# Side-chain replacements in a minibinder against a Clostridium PTS subunit IIA

The target was the PTS sugar transporter subunit IIA from Clostridium.

Target sequence: MNNNIGFLLLGHGSFASGVKSALDILKIENENLELVDFHYSNSINELDKKIDNALLRVSEYNYVIILCDLFGGTPFNRIMMSIIDNQERYNVLCGINLPIVIEALIKYKDFSTASELVNHLKGIFNNTLVDGIQ

Starting binder sequence: MKKFKTAQELLDALNEGVTTPEGQTVEFGGDAANITKEQFLEDLLFTIWFFNKILEEAGKEPKFDPEDVTDEILDEMLEAYLEKMKEKQ

Folding the sequences together gives this model.
């Protein structure tokens, strides 16, 4: 079922749209990925509206994985408040990077639940930060 | 549970943060410059609840009491927060 897991990418500034820009160059399919950018100029009301609209756009998926740039930042706080009464549908990963987002979008069909995919992503995370010089 | 008597004491403790069982330190990371008092209170109370939950998961005693957030402390915390946001501009 290709509608089983959806993603919501959420971050400061152009973090979310910047990641999507990289995914598009790399030709990574991302139709099940929604984005929220929190810009300096945004009010909390604007952020909350963006979050609500994104949550509506992923409402068709059985599970939703929320991918945040930072744990404890304003975007994280607001999304957590929005989903706290419906936690069984949602997983939240913070401090993510481009390799984690790519892996999620390539591999999600291999997993029956978001929880299984999240465990996989956590298991590979340390391999995504590579010293290029050695 | 530590009793926080001033806005600065509570802010300092929140900014010091708490550490998850996985070893990640989480701070009060509010970074919205355009926030109302009501929205700030929502974020603050959520943070307090969430930090205590993290401490519990790590086998520790709760550190933050939402009852310490009087209207007077809230006003002082919001003022300090907004001043910090102006300095980041």
């Amino acid at each position: 079922m290709n509608n089983n897991i959806g993603f919501l990418l959420l971050g400061h500034g152009s973090f979310a749209s910047g990641v999507k820009s990289a995914l598009d160059i790399l030709k990574i399919e991302n139709e099940n990925l929604e984005l929220v950018d929190f810009h300096y100029s945004n009010s909390i009301n604007e952020l909350d509206k963006k979050i609500d609209n994104a949550l509506l756009r992923v409402s068709e998926y059985n599970y939703v994985i929320i991918l945040c740039d930072l744990f404890g930042g304003t975007p994280f706080n607001r999304i957590m408040m929005s989903i706290i009464d419906n936690q069984e549908r949602y997983n939240v990963l913070c401090g993510i990077n481009l390799p984690i987002v790519i892996e999620a979008l390539i591999k999600y069909k291999d997993f029956s639940t978001a929880s299984e995919l999240v465990n996989h992503l956590k298991g590979i995370f340390n391999n995504t930060l590579v010293d290029g010089i050695q | 549970m530590k009793k926080f008597k001033t806005a600065q004491e509570l802010l300092d403790a929140l900014n010091e943060g708490v550490t998850t069982p996985e070893g990640q330190t989480v701070e009060f990371g509010g970074d919205a410059a355009n926030i109302t008092k009501e929205q700030f209170l929502e974020d603050l109370l959520f943070t307090i609840w969430f930090f205590n939950k993290i401490l519990e998961e790590a086998g520790k005693e709760p550190k933050f009491d939402p009852e310490d957030v009087t209207d007077e402390i809230l006003d002082e915390m919001l003022e300090a927060y907004l001043e910090k946001m102006k300095e980041k501009q």

All structures and binding effects described here were computed, and none was measured experimentally.

## 1. A58->N

Binder residue A58, in helix 2, had no consistent contact with the target. According to the structural model, A58->N left binding essentially unaffected. N58 also made no lasting contact, suggesting that this position lay outside the interface. The starting design remained the reference, the design on which each variant was built and against which it was judged.

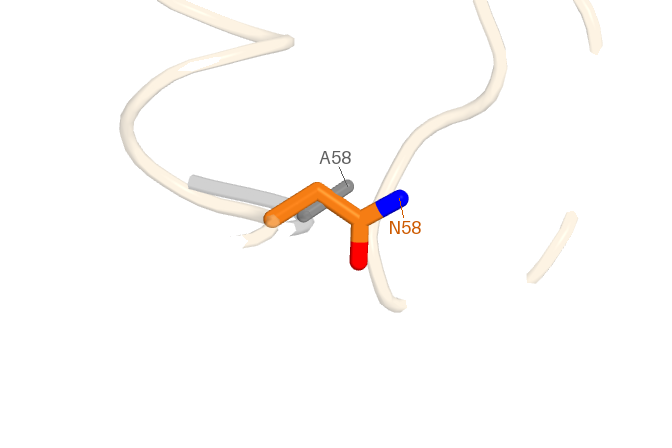
A58->N, with the old side chain in gray and the new in orange; target residues, blue in other close-ups, are too distant to be drawn. Only one of the repeated predictions is pictured each time, with dashes for its possible hydrogen bonds; only those that persist from model to model count as bonds in the text.

## 2. D43->Q + F50->L

In binder helix 2, D43 formed a salt bridge with target R78 and touched M81, while F50 lay against target F71 and F76. Relative to the reference, the pair raised predicted affinity and was carried forward. Q43 hydrogen-bonded to target T74 instead, and L50 kept only the F71 contact. A neutral amide or a smaller hydrophobic group may have fitted better, but their contributions could not be separated.

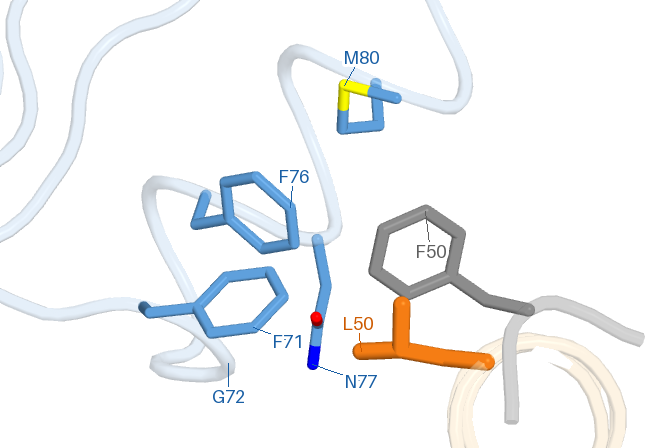
F50->L beside target F71, G72, F76, N77 and M80.

## 3. V26->A + L50->Y

Binder V26, in strand 2, and L50 both rested on target F71. The replacements amounted to a predicted downgrade in binding and were discarded. A26 still touched F71, and Y50 reached target F71, F76 and M80, but binder loop residues D31, A32 and N34 each lost some contact. The bulky tyrosine may have displaced the binder, or alanine may have covered F71 less well.

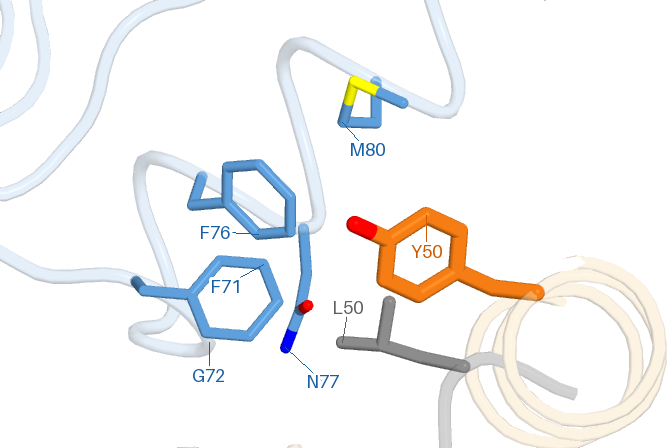
L50->Y near target F71, G72, F76, N77 and M80.

## 4. F46->T

Binder F46, in helix 2, sat against a target helix at F76, N77, M80 and M81. Modelled binding after F46->T was much weaker, and the reference stood. T46 reached only M80 and M81, and the binder shifted on the target. A short, polar side chain probably could not cover this largely hydrophobic patch.

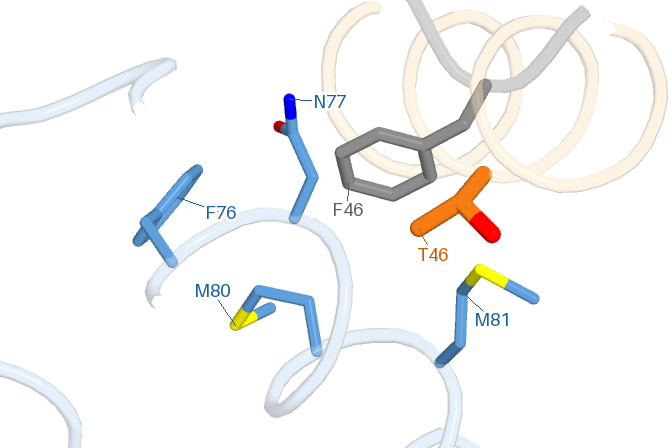
F46->T facing target F76, N77, M80 and M81.

## 5. D31->L + L50->F

Binder loop residue D31 hydrogen-bonded to target H12 and to the side chain and backbone of T74, while binder L50 touched target F71. The variant's predicted grip was far looser than before, and it was dropped. It could not be placed reliably on the target. Leucine's inability to form those hydrogen bonds was a plausible cause, although the return to F50 may have contributed.

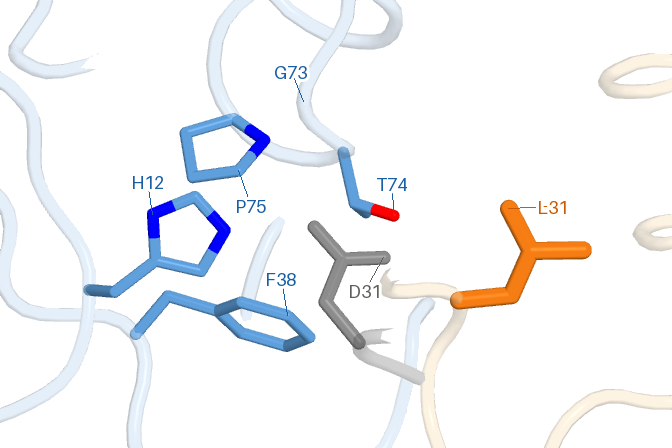
D31->L, superimposed on the reference pose, with target H12, F38, G73, T74 and P75.

## 6. A33->V

Binder loop residue A33 leaned on target Y40. The A33->V form was predicted to bind better than the reference and took its place. V33 touched the same tyrosine, and no contacts changed elsewhere. The larger side chain probably buried more of the aromatic ring.

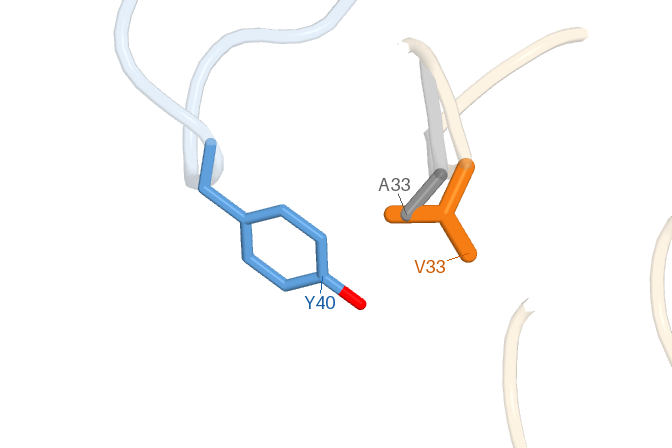
A33->V next to target Y40.

## 7. F46->S

This replacement removed the binder ring that covered target F76, N77, M80 and M81. In the structural model, F46->S sharply decreased binding, so F46 was retained. No dependable binding geometry emerged. Serine, small and polar, presumably left the hydrophobic patch uncovered.

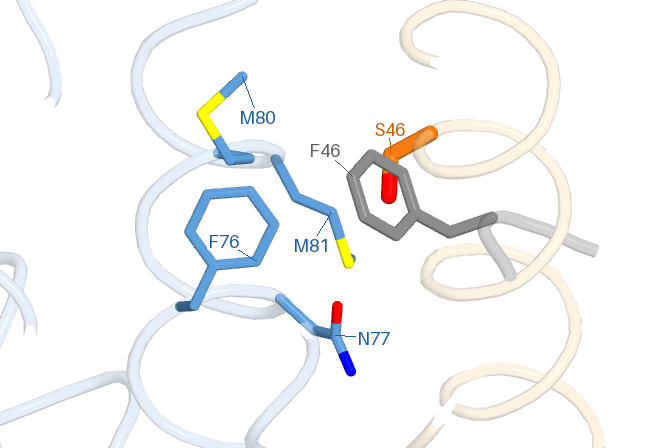
F46->S with target F76, N77, M80 and M81.

## 8. F46->V

Binder F46, still seated on target F76, N77, M80 and M81, was next replaced by valine. With the reference as the baseline, this greatly lowered computed affinity and was not kept. V46 touched only M81, and new contacts from binder Q43 and W49 did not compensate. Together with the threonine and serine variants, this suggested that the site needed a large side chain as well as a nonpolar one.

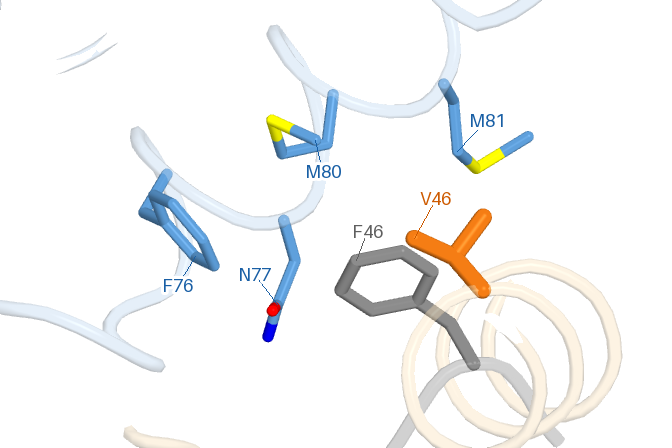
F46->V opposite target F76, N77, M80 and M81.

## 9. G30->Y + Q39->E

Binder loop residue G30 had no persistent target contact, whereas Q39, in helix 2, touched target I44 and hydrogen-bonded to N45. The pair was a predicted upgrade to binding and entered the reference. Y30 found no stable partner, and E39 kept I44 but lost the hydrogen bond. The contacts did not explain the gain, and neither replacement could be credited alone.

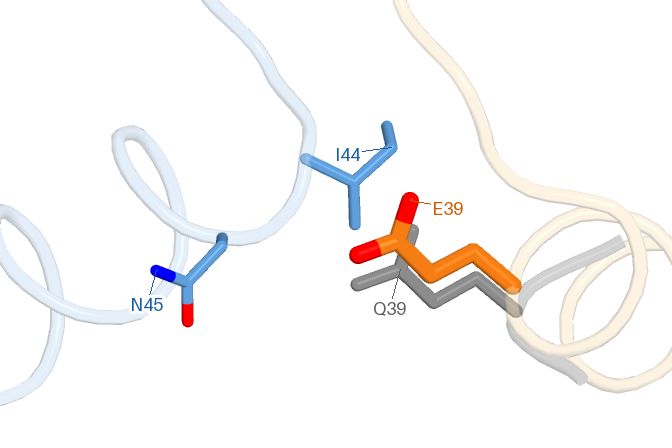
Q39->E beside target I44 and N45.

## 10. E39->R + E42->F

In binder helix 2, E39 lay against target I44, and E42 formed a salt bridge with target R78. Predicted binding after these replacements was far weaker, and both were discarded. The model gave no trustworthy arrangement of the complex. Loss of the salt bridge, or a new positive charge on the face approaching R78, could have been responsible.

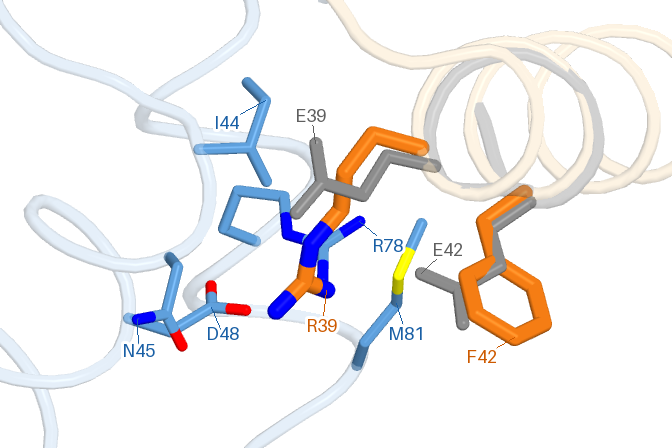
E39->R + E42->F, overlaid on the reference pose, with target I44, N45, D48, R78 and M81.

## 11. Q89->D

The binder's C-terminal Q89 both touched and hydrogen-bonded to target Y40. The variant's modelled grip was about as tight as before, and the reference was unchanged. D89 kept a hydrogen bond to Y40 without the packing, which therefore seemed to contribute little.

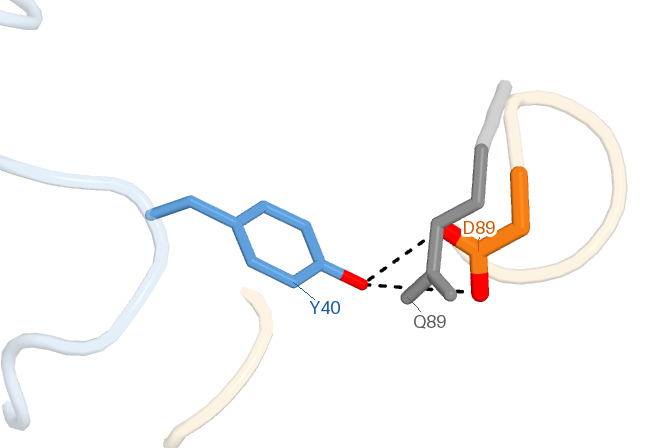
Q89->D near target Y40.

## 12. A32->G + E42->Q

Binder loop residue A32 contacted target F38, and binder E42 paired with target R78. This form performed far worse than the reference in the prediction and was set aside. Its position on the target was uncertain. Glycine may have loosened the loop, and neutral glutamine could not sustain the salt bridge, but neither effect was isolated.

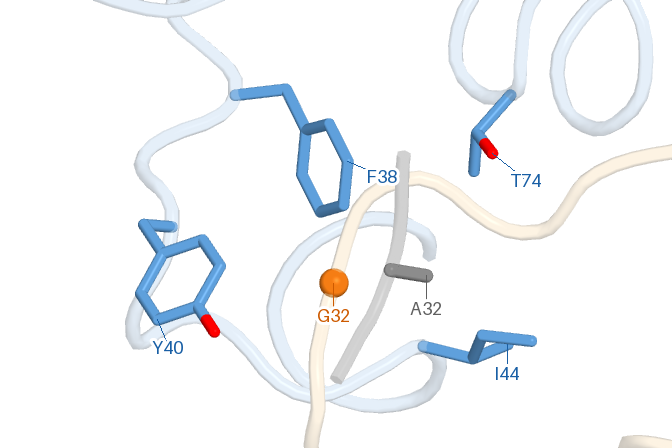
A32->G among target F38, Y40, I44 and T74.

## 13. E39->A

Binder E39 rested against target I44. According to the model, E39->A decreased binding, so glutamate stayed. A39 still touched I44, leaving no lost contact to explain the result. Glutamate's length or negative charge may have helped.

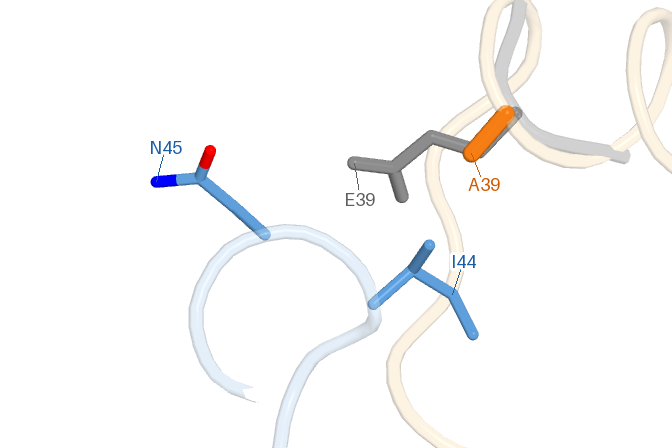
E39->A with target I44 and N45.

## 14. V33->Y

Binder V33 lay against target Y40. Compared with the reference, V33->Y raised expected affinity and was carried forward. Y33 stayed on Y40, while binder L50 gained contact with target F76 and binder A32 lost target F38. The progression from alanine through valine to tyrosine suggested that a broader surface against Y40 was favorable.

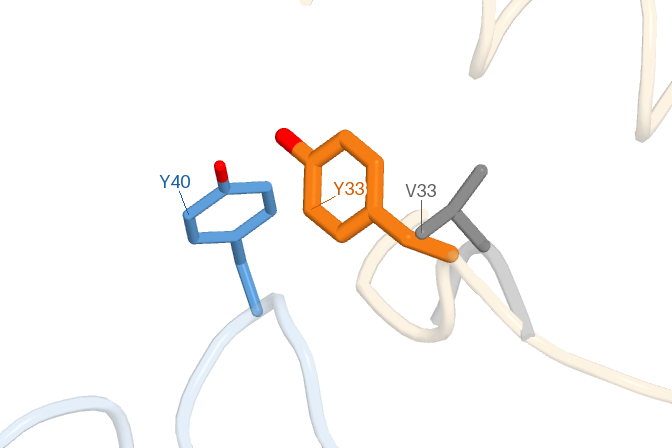
V33->Y alongside target Y40.

## 15. D31->V

Binder D31 was nestled against target H12 and T74 and hydrogen-bonded to both. D31->V was a large predicted downgrade to binding and was not adopted. No reliable bound structure was obtained. This single replacement supported the inference that the site needed aspartate's polar bonds, which a hydrocarbon side chain could not supply.

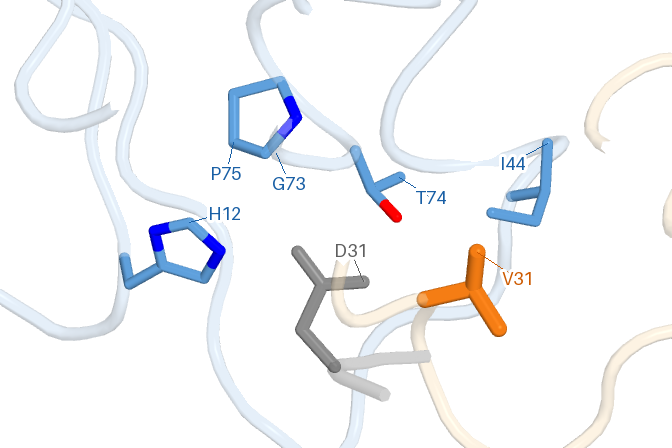
D31->V, placed on the reference pose, with target H12, I44, G73, T74 and P75.

## 16. Q43->D + N52->D

In binder helix 2, Q43 hydrogen-bonded to target T74, while N52 had no regular target partner. Computed binding after the replacements was weaker, and the reference stood. D43 traded that hydrogen bond for a salt bridge with target R78, and binder L50 lost contact with target F76. As in variant 2, the result was consistent with a preference for glutamine at position 43, although N52->D may also have mattered.

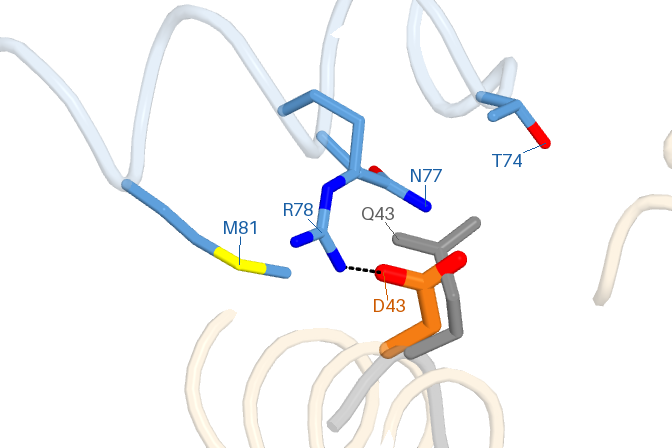
Q43->D near target T74, N77, R78 and M81.

## Resulting design and target preferences

Variant 14 was the best design overall, with far stronger predicted binding than the start and a confidently modelled interface. It carried G30->Y + A33->Y + Q39->E + D43->Q + F50->L.

Final binder sequence: MKKFKTAQELLDALNEGVTTPEGQTVEFGYDAYNITKEEFLEQLLFTIWLFNKILEEAGKEPKFDPEDVTDEILDEMLEAYLEKMKEKQ

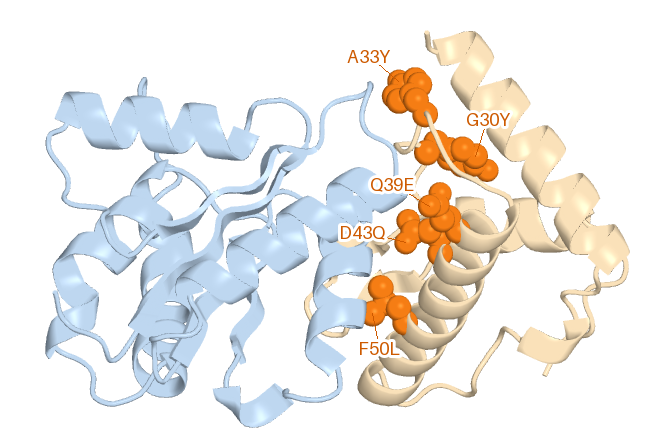
The final complex, with the target in pale blue, the binder in pale orange and the side chains that differ from the start as orange spheres.

The predictions most clearly favored a large hydrophobic ring at binder position 46, covering target F76, N77, M80 and M81, and an aspartate at binder position 31, bonded to target H12 and T74. They also favored a broad side chain such as tyrosine at position 33, against target Y40, and glutamate over alanine at position 39, beside target I44.

Paired replacements gave less certain support for binder E42 opposite target R78, binder Q43 at target T74, and medium-sized aliphatic residues at binder positions 26 and 50 around target F71. Positions 58 and 89 tolerated the replacements tried. The predictions argued against shrinking F46 or making D31 hydrophobic and, more tentatively, against removing the charge of E42, reversing that of E39 or placing glycine at position 32.